Tracing side-chain replacements in a minibinder for FliS

FliS is a bacterial secretion chaperone that holds flagellin before its export. The site considered here was a mostly helical surface, with aromatic and aliphatic side chains lying among polar and charged ones.

Target sequence: MYTNKSKNLQKYKLTEESSFIVKDKSAVISAILIELKRSMNIVVEKIESTKEWKPSDEDIKLKNTHFTKALTAIYSLQVSLNFDEGGNIALKLFQLYEYCRQQLIKGYSKKVVSGIKKAVEAIVSISEAWQIGVKNAKTA

Starting minibinder, 68 residues: MRILELRNRARRRYLSLPDDADEDERAFAAVAYLFFDLYYRFYREYGGDDFDRLFTDEEIEVFERFPQ

The two are predicted to dock like this:
Amino acid sequence: MYTNKSKNLQKYKLTEESSFIVKDKSAVISAILIELKRSMNIVVEKIESTKEWKPSDEDIKLKNTHFTKALTAIYSLQVSLNFDEGGNIALKLFQLYEYCRQQLIKGYSKKVVSGIKKAVEAIVSISEAWQIGVKNAKTA
Amino acid sequence: MRILELRNRARRRYLSLPDDADEDERAFAAVAYLFFDLYYRFYREYGGDDFDRLFTDEEIEVFERFPQ
């Protein structure tokens, strides 16, 4: 007899199946990068606003919700990498995503936004380069 | 080995959550497990001496506590 807990865990492990089901994998990666940028910016904003006197429960919840969403996006990006075909570029992207995870956790834990902001800049650069590459492949 | 212990502890935490657990708590427990599982799978496939050092004590502490 199947358990509901096994089904729930499976929804977080669907990265490869989601990529196979989604017919445009490059669009999925673009969407994840955009959502990662958005969630990291919300975390930055809420770290600053929840350091103030009497932070609202809503702001604390938004900070924590988007911290989790950002981590989940980073995980999805890292597992999407193909090291066999991507070689050195895949390794460099994995290391960049490692940097983002480390800065996000450190900034969350220490309530310091400067490292998260640098991670956002890196994600913006990757997102722009990714979109240029997608357009070129589709117009070839 | 430490990465296997972390991965198994995170898995048990996720699976032990009641069906009506807070969705943010469930999502965070899942992503903590998924990150430890990712590095455990790298250890299994490539055999590395350094996987216990890929997470700092601070990162482990953050993953093992629900955000407040």

Every structure described, and every gain, loss or lack of change, was a computational estimate and was not measured. Each variant was made from the best design so far, the incumbent, and compared with it. Replacements were carried forward only when a variant became the incumbent.

The first variant had glutamine in place of Tyr14, a helix 1 residue that lay against the target's Leu9 and Tyr12 and hydrogen-bonded to the Leu9 backbone. This was expected to reduce affinity greatly. No reliable binding pose emerged, perhaps because glutamine lacked the ring's broad packing surface.

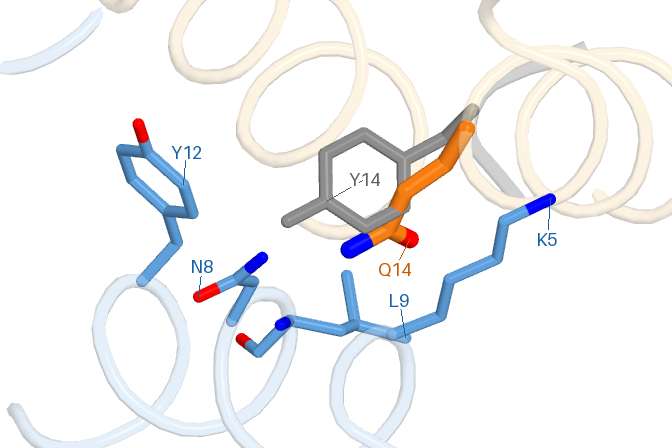
Glutamine (orange, new) in place of Tyr14 (gray, old), overlaid on the earlier pose, with target residues including Leu9 and Tyr12 in blue. In every panel, a dashed line is a polar contact in that particular model; the text counts only contacts that most of the models share.

In helix 2, tyrosine went in place of Phe28, which touched the target's Phe67 and Thr68. A large reduction in affinity was expected. The binder shifted, and the ring kept only its contact with Phe67, suggesting that the added hydroxyl was hard to accommodate.

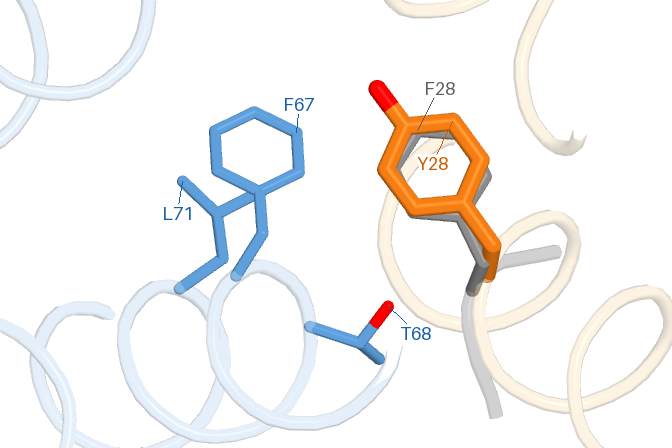
Tyrosine in place of Phe28, beside target Phe67, Thr68 and Leu71.

Glutamate was then tried in place of the same Phe28. It too was expected to reduce affinity sharply. The binder could not be placed with confidence, plausibly because a charge was costly to bury against a largely nonpolar patch.

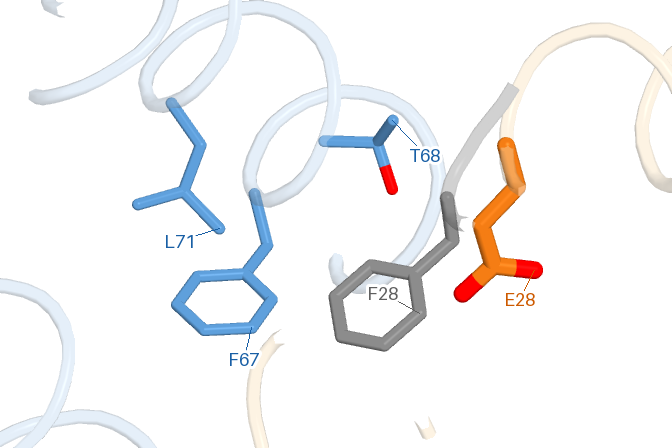
Glutamate in place of Phe28, overlaid on the earlier pose near target Phe67, Thr68 and Leu71.

Next came tyrosine in place of Leu15, which met the target's Lys5 from helix 1 through packing and a backbone hydrogen bond. Expected affinity stayed about level. Tyrosine kept both interactions, the backbone bond needing no particular side chain, and reached target Leu9 without evident benefit.

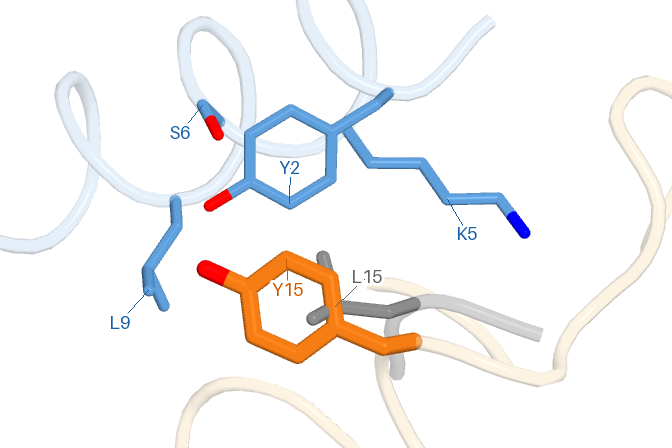
Tyrosine in place of Leu15, near target Lys5 and Leu9.

One variant combined methionine in place of Tyr14, the partner of target Leu9 and Tyr12, with leucine in place of Tyr39. From helix 2, Tyr39 had rested on the target's Phe94 and Glu98 and hydrogen-bonded to the latter. The pair was expected to reduce affinity substantially. Neither new residue held a steady contact, and the binder's bonds to target Lys5 disappeared. Losing either tyrosine could have been responsible.

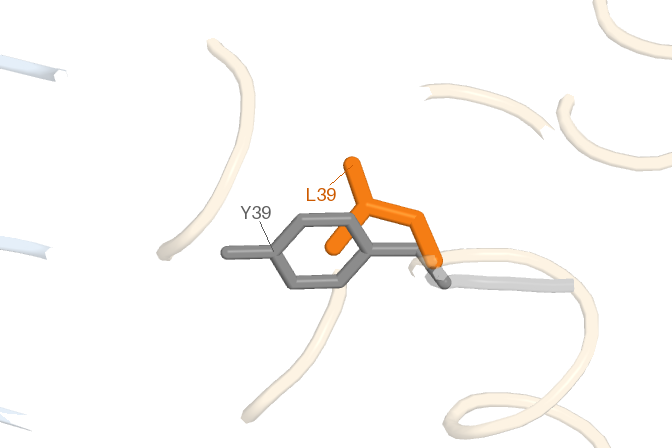
Leucine in place of Tyr39, with the old binder overlaid on the new pose and no target residue close enough to draw.

In helix 4, isoleucine went in place of Val62, which contacted the target's Phe67 and Ile105. Little change in affinity was expected. The larger side chain also reached target Tyr108 and Ser109, but helix 1 lost contacts with target Lys5 and Leu9. There seemed to be room for an extra carbon, though no net reward.

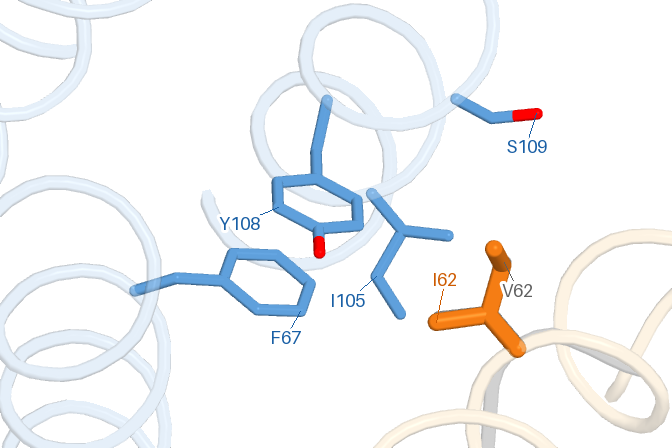
Isoleucine in place of Val62, among target Phe67, Ile105, Tyr108 and Ser109.

Leucine in place of Val31 was paired with aspartate in place of Phe63. The valine, in helix 2, had sat against the target's Leu71 and Thr72, and the phenylalanine, in helix 4, against its Ile105. Expected affinity fell steeply, and no trustworthy pose was found. Leucine may have crowded the interface, or aspartate may have put a charge against a hydrophobic surface.

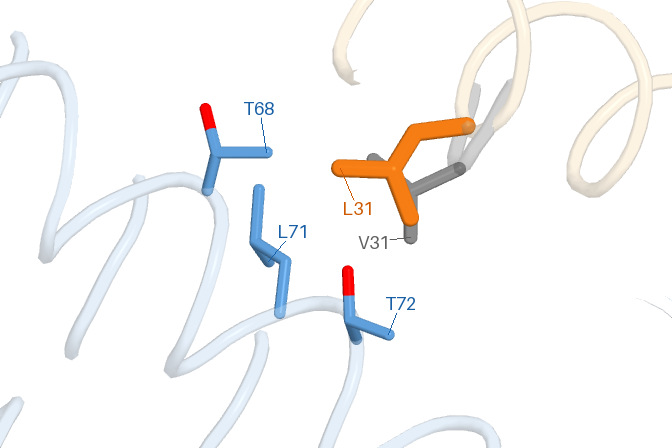
Leucine in place of Val31, overlaid on the earlier pose near target Thr68, Leu71 and Thr72.

Two helix 2 replacements followed: glutamine in place of Tyr33, which touched target Leu9, and threonine in place of Leu38, which touched target Tyr75 and Val79. Together they were expected to leave affinity about unchanged. In a shifted pose, Gln33 made no lasting contact, while Thr38 hydrogen-bonded to Tyr75. That bond and new packing by the binder's Val62 and Phe66 may have offset the lost hydrophobic contacts.

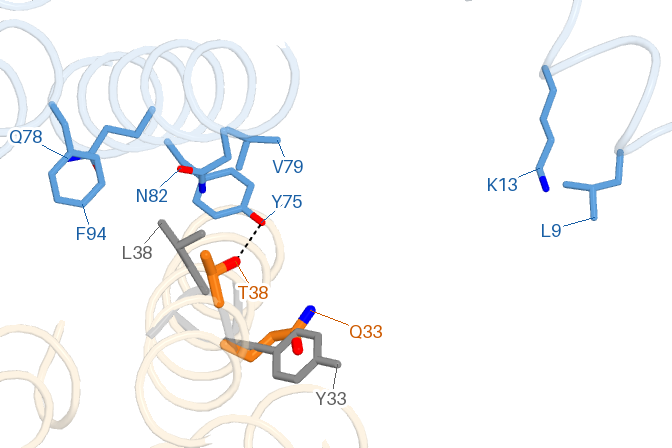
Threonine in place of Leu38 and glutamine in place of Tyr33, with target Leu9, Tyr75 and Val79.

Asparagine was put in place of Asp24, a helix 2 residue that formed a salt bridge with the target's Lys61 and a hydrogen bond with its Thr65. This was expected to enhance affinity, and the variant became the incumbent. The binder moved, with Asn24 hydrogen-bonding to target Thr68 and the backbone of target Asn64. Binder Phe66 gained packing against target Asn64 and Tyr108, while helix 1 lost bonds to target Lys5 and Leu9. An amide can donate hydrogen bonds as well as accept them, which may have favored the new seating.

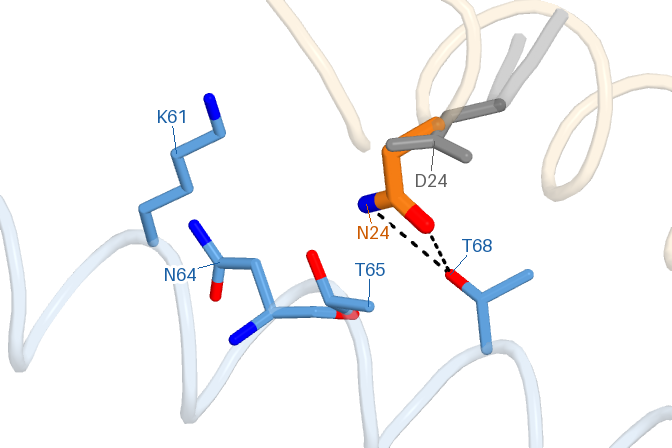
Asparagine in place of Asp24, with target Lys61, Asn64, Thr65 and Thr68.

Histidine then went in place of that Asn24, the partner of target Asn64 and Thr68. The expected result was a large reduction in affinity. The pose became uncertain, possibly because the bulkier ring could not reproduce the amide's hydrogen-bond geometry.

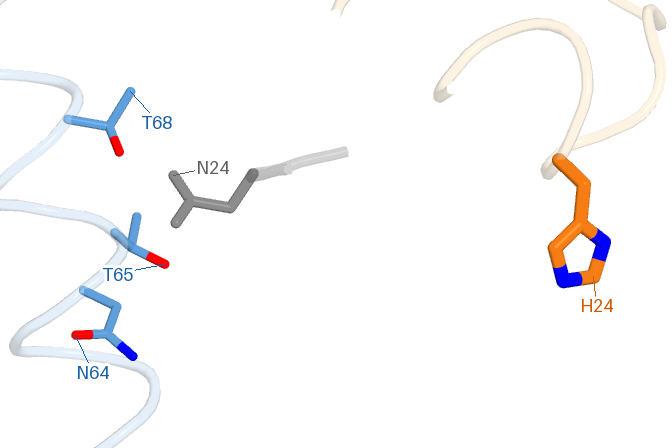
Histidine in place of Asn24, overlaid on the earlier pose near target Asn64, Thr65 and Thr68.

Another variant had methionine in place of Phe35, which reached from helix 2 to the target's Leu71, Ile74, Tyr75 and Arg101. Enhanced affinity was expected, so Met35 joined Asn24 in the incumbent. Methionine touched only Tyr75 and Arg101, but binder Tyr14 regained target Leu9 and binder Ala27 met target Tyr12. A slimmer, flexible side chain may have let the neighboring surfaces settle together.

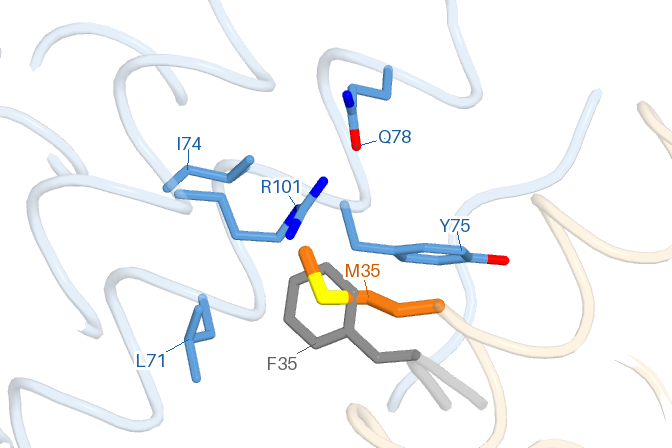
Methionine in place of Phe35, among target Leu71, Ile74, Tyr75 and Arg101.

Serine was tried in place of Thr56, a loop residue without a steady target contact. Expected affinity hardly moved. Serine found no partner either, so the missing methyl group probably mattered little.

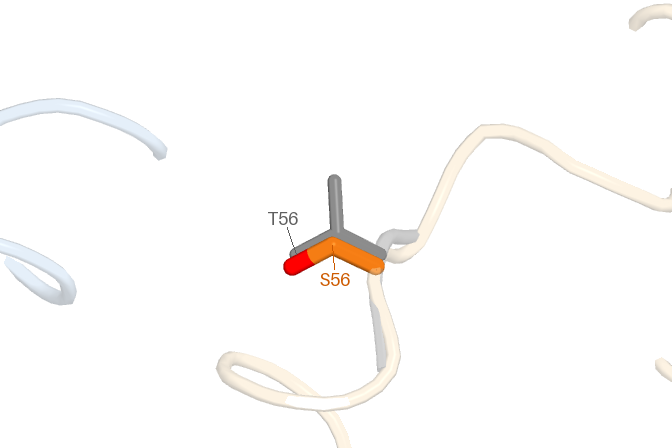
Serine in place of Thr56, with no target residue close enough to draw.

Glutamate went in place of Leu15, which by then lay against the target's Tyr2. The expected effect on affinity was neutral. Glutamate made no stable contact, and binder Tyr14 lost its bond to target Leu9, suggesting that both interactions were dispensable.

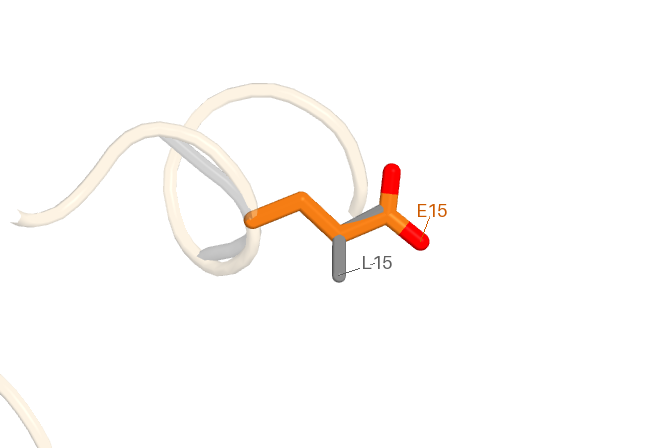
Glutamate in place of Leu15, with the old binder overlaid on the new pose and no target residue within drawing range.

Back in helix 2, valine went in place of Phe42, whose ring met the target's Phe83 and Phe94. Affinity was expected to remain much the same. Valine kept only Phe94, so a smaller hydrophobic contact apparently sufficed.

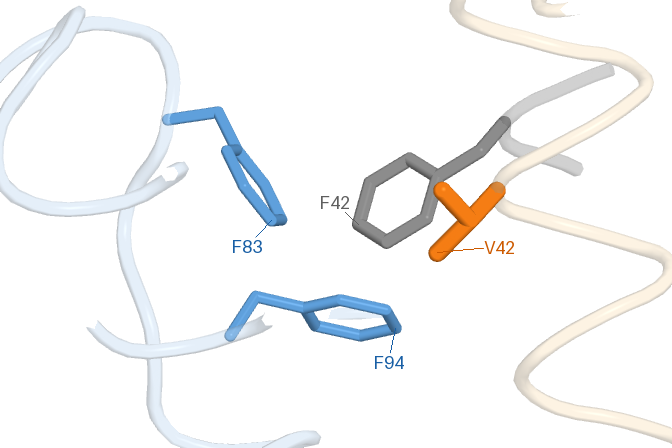
Valine in place of Phe42, beside target Phe83 and Phe94.

Glutamate in place of Ala27 came with alanine in place of Phe28. In the incumbent, Ala27 touched target Tyr12, and Phe28 covered target Phe67, Thr68 and Leu71. The combination was expected to reduce affinity severely. Both new residues merely grazed the target, and binder Asn24 lost its bond to target Asn64. Removing the ring was a likely cause, given the earlier results there, although the glutamate could also have contributed.

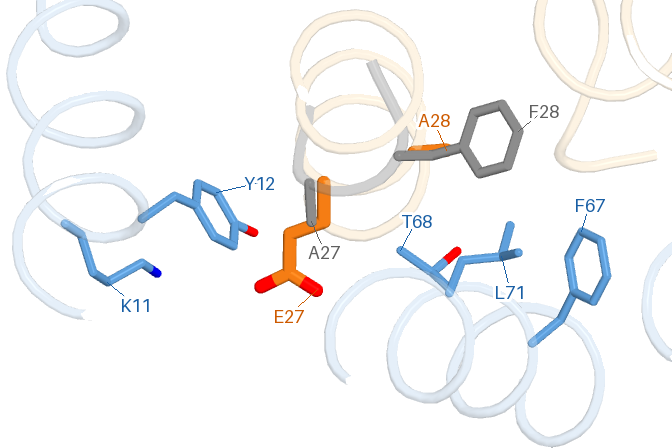
Alanine in place of Phe28 and glutamate in place of Ala27, near target Tyr12, Phe67, Thr68 and Leu71.

Phenylalanine in place of Leu54 was combined with leucine in place of Glu58. Leu54, in a loop, only brushed the target's Glu98, Arg101 and Gln102, while Glu58, in helix 4, lay against its Lys106. Affinity was expected to drop greatly. No dependable pose resulted, leaving added bulk and the loss of a negative charge near lysine as possible causes.

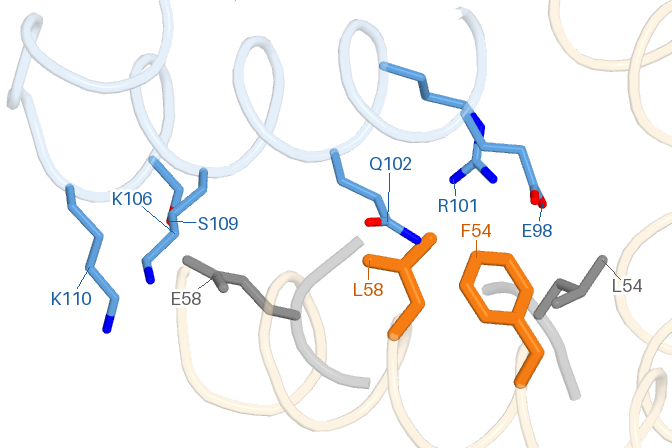
Phenylalanine in place of Leu54 and leucine in place of Glu58, overlaid on the earlier pose near target Glu98, Arg101, Gln102 and Lys106.

Alanine in place of the same lightly engaged Leu54 was paired with valine in place of Ile60, a helix 4 residue with no steady target contact. This variant was expected to enhance affinity and became the incumbent. The Ala54 backbone hydrogen-bonded to target Arg101, while Val60 remained unengaged. The binder's Phe51 and Phe63 gained contacts with target Phe94 and Leu71, respectively. A smaller side chain may have let the loop approach, but neither replacement was tested alone.

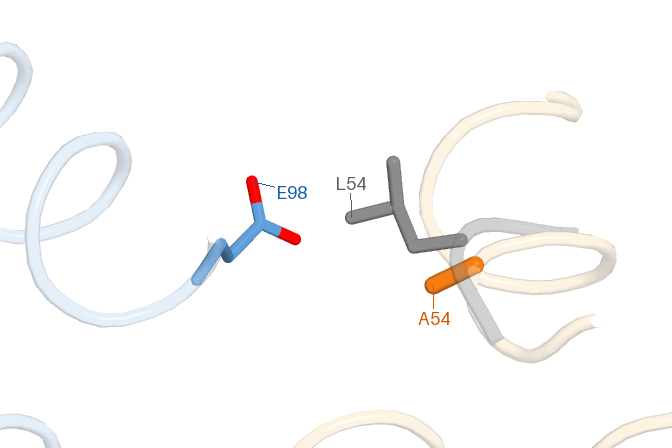
Alanine in place of Leu54, near target Glu98.

The best design overall carried Asn24, Met35, Ala54 and Val60, which together were expected to enhance affinity greatly over the start.

Final sequence: MRILELRNRARRRYLSLPDDADENERAFAAVAYLMFDLYYRFYREYGGDDFDRAFTDEEVEVFERFPQ

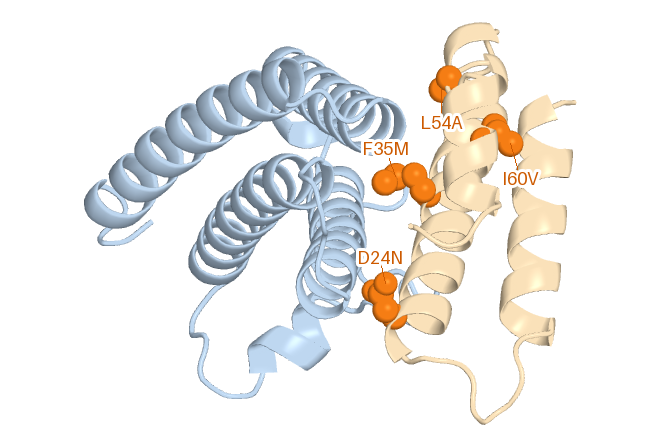
The final complex, with the target pale blue, the binder pale orange and side chains that differ from the start as orange spheres.

The predictions favored a hydrophobic face on binder helix 2: phenylalanine at 28 against target Phe67, Thr68 and Leu71, Val31 beside it, and methionine in preference to phenylalanine at 35, against target Tyr75 and Arg101. In helix 4, nonpolar Val62 and Phe63 covered target Ile105. Polar contacts surrounded this face. A small neutral amide at 24 bonded to target Asn64 and Thr68, while binder Tyr39, Glu59 and the backbone of a small residue at 54 converged on target Arg101. Binder positions 15, 42, 56 and 62 tolerated the replacements tried, as did 33 and 38 together.

The predictions argued against tyrosine or glutamate at 28, histidine at 24 and glutamine at 14, although the final contacts did not explain the sensitivity of Tyr14. Paired replacements gave less certain warnings against removing the rings at 39 and 63, enlarging 31 or 54, adding a charge at 27, or removing one at 58.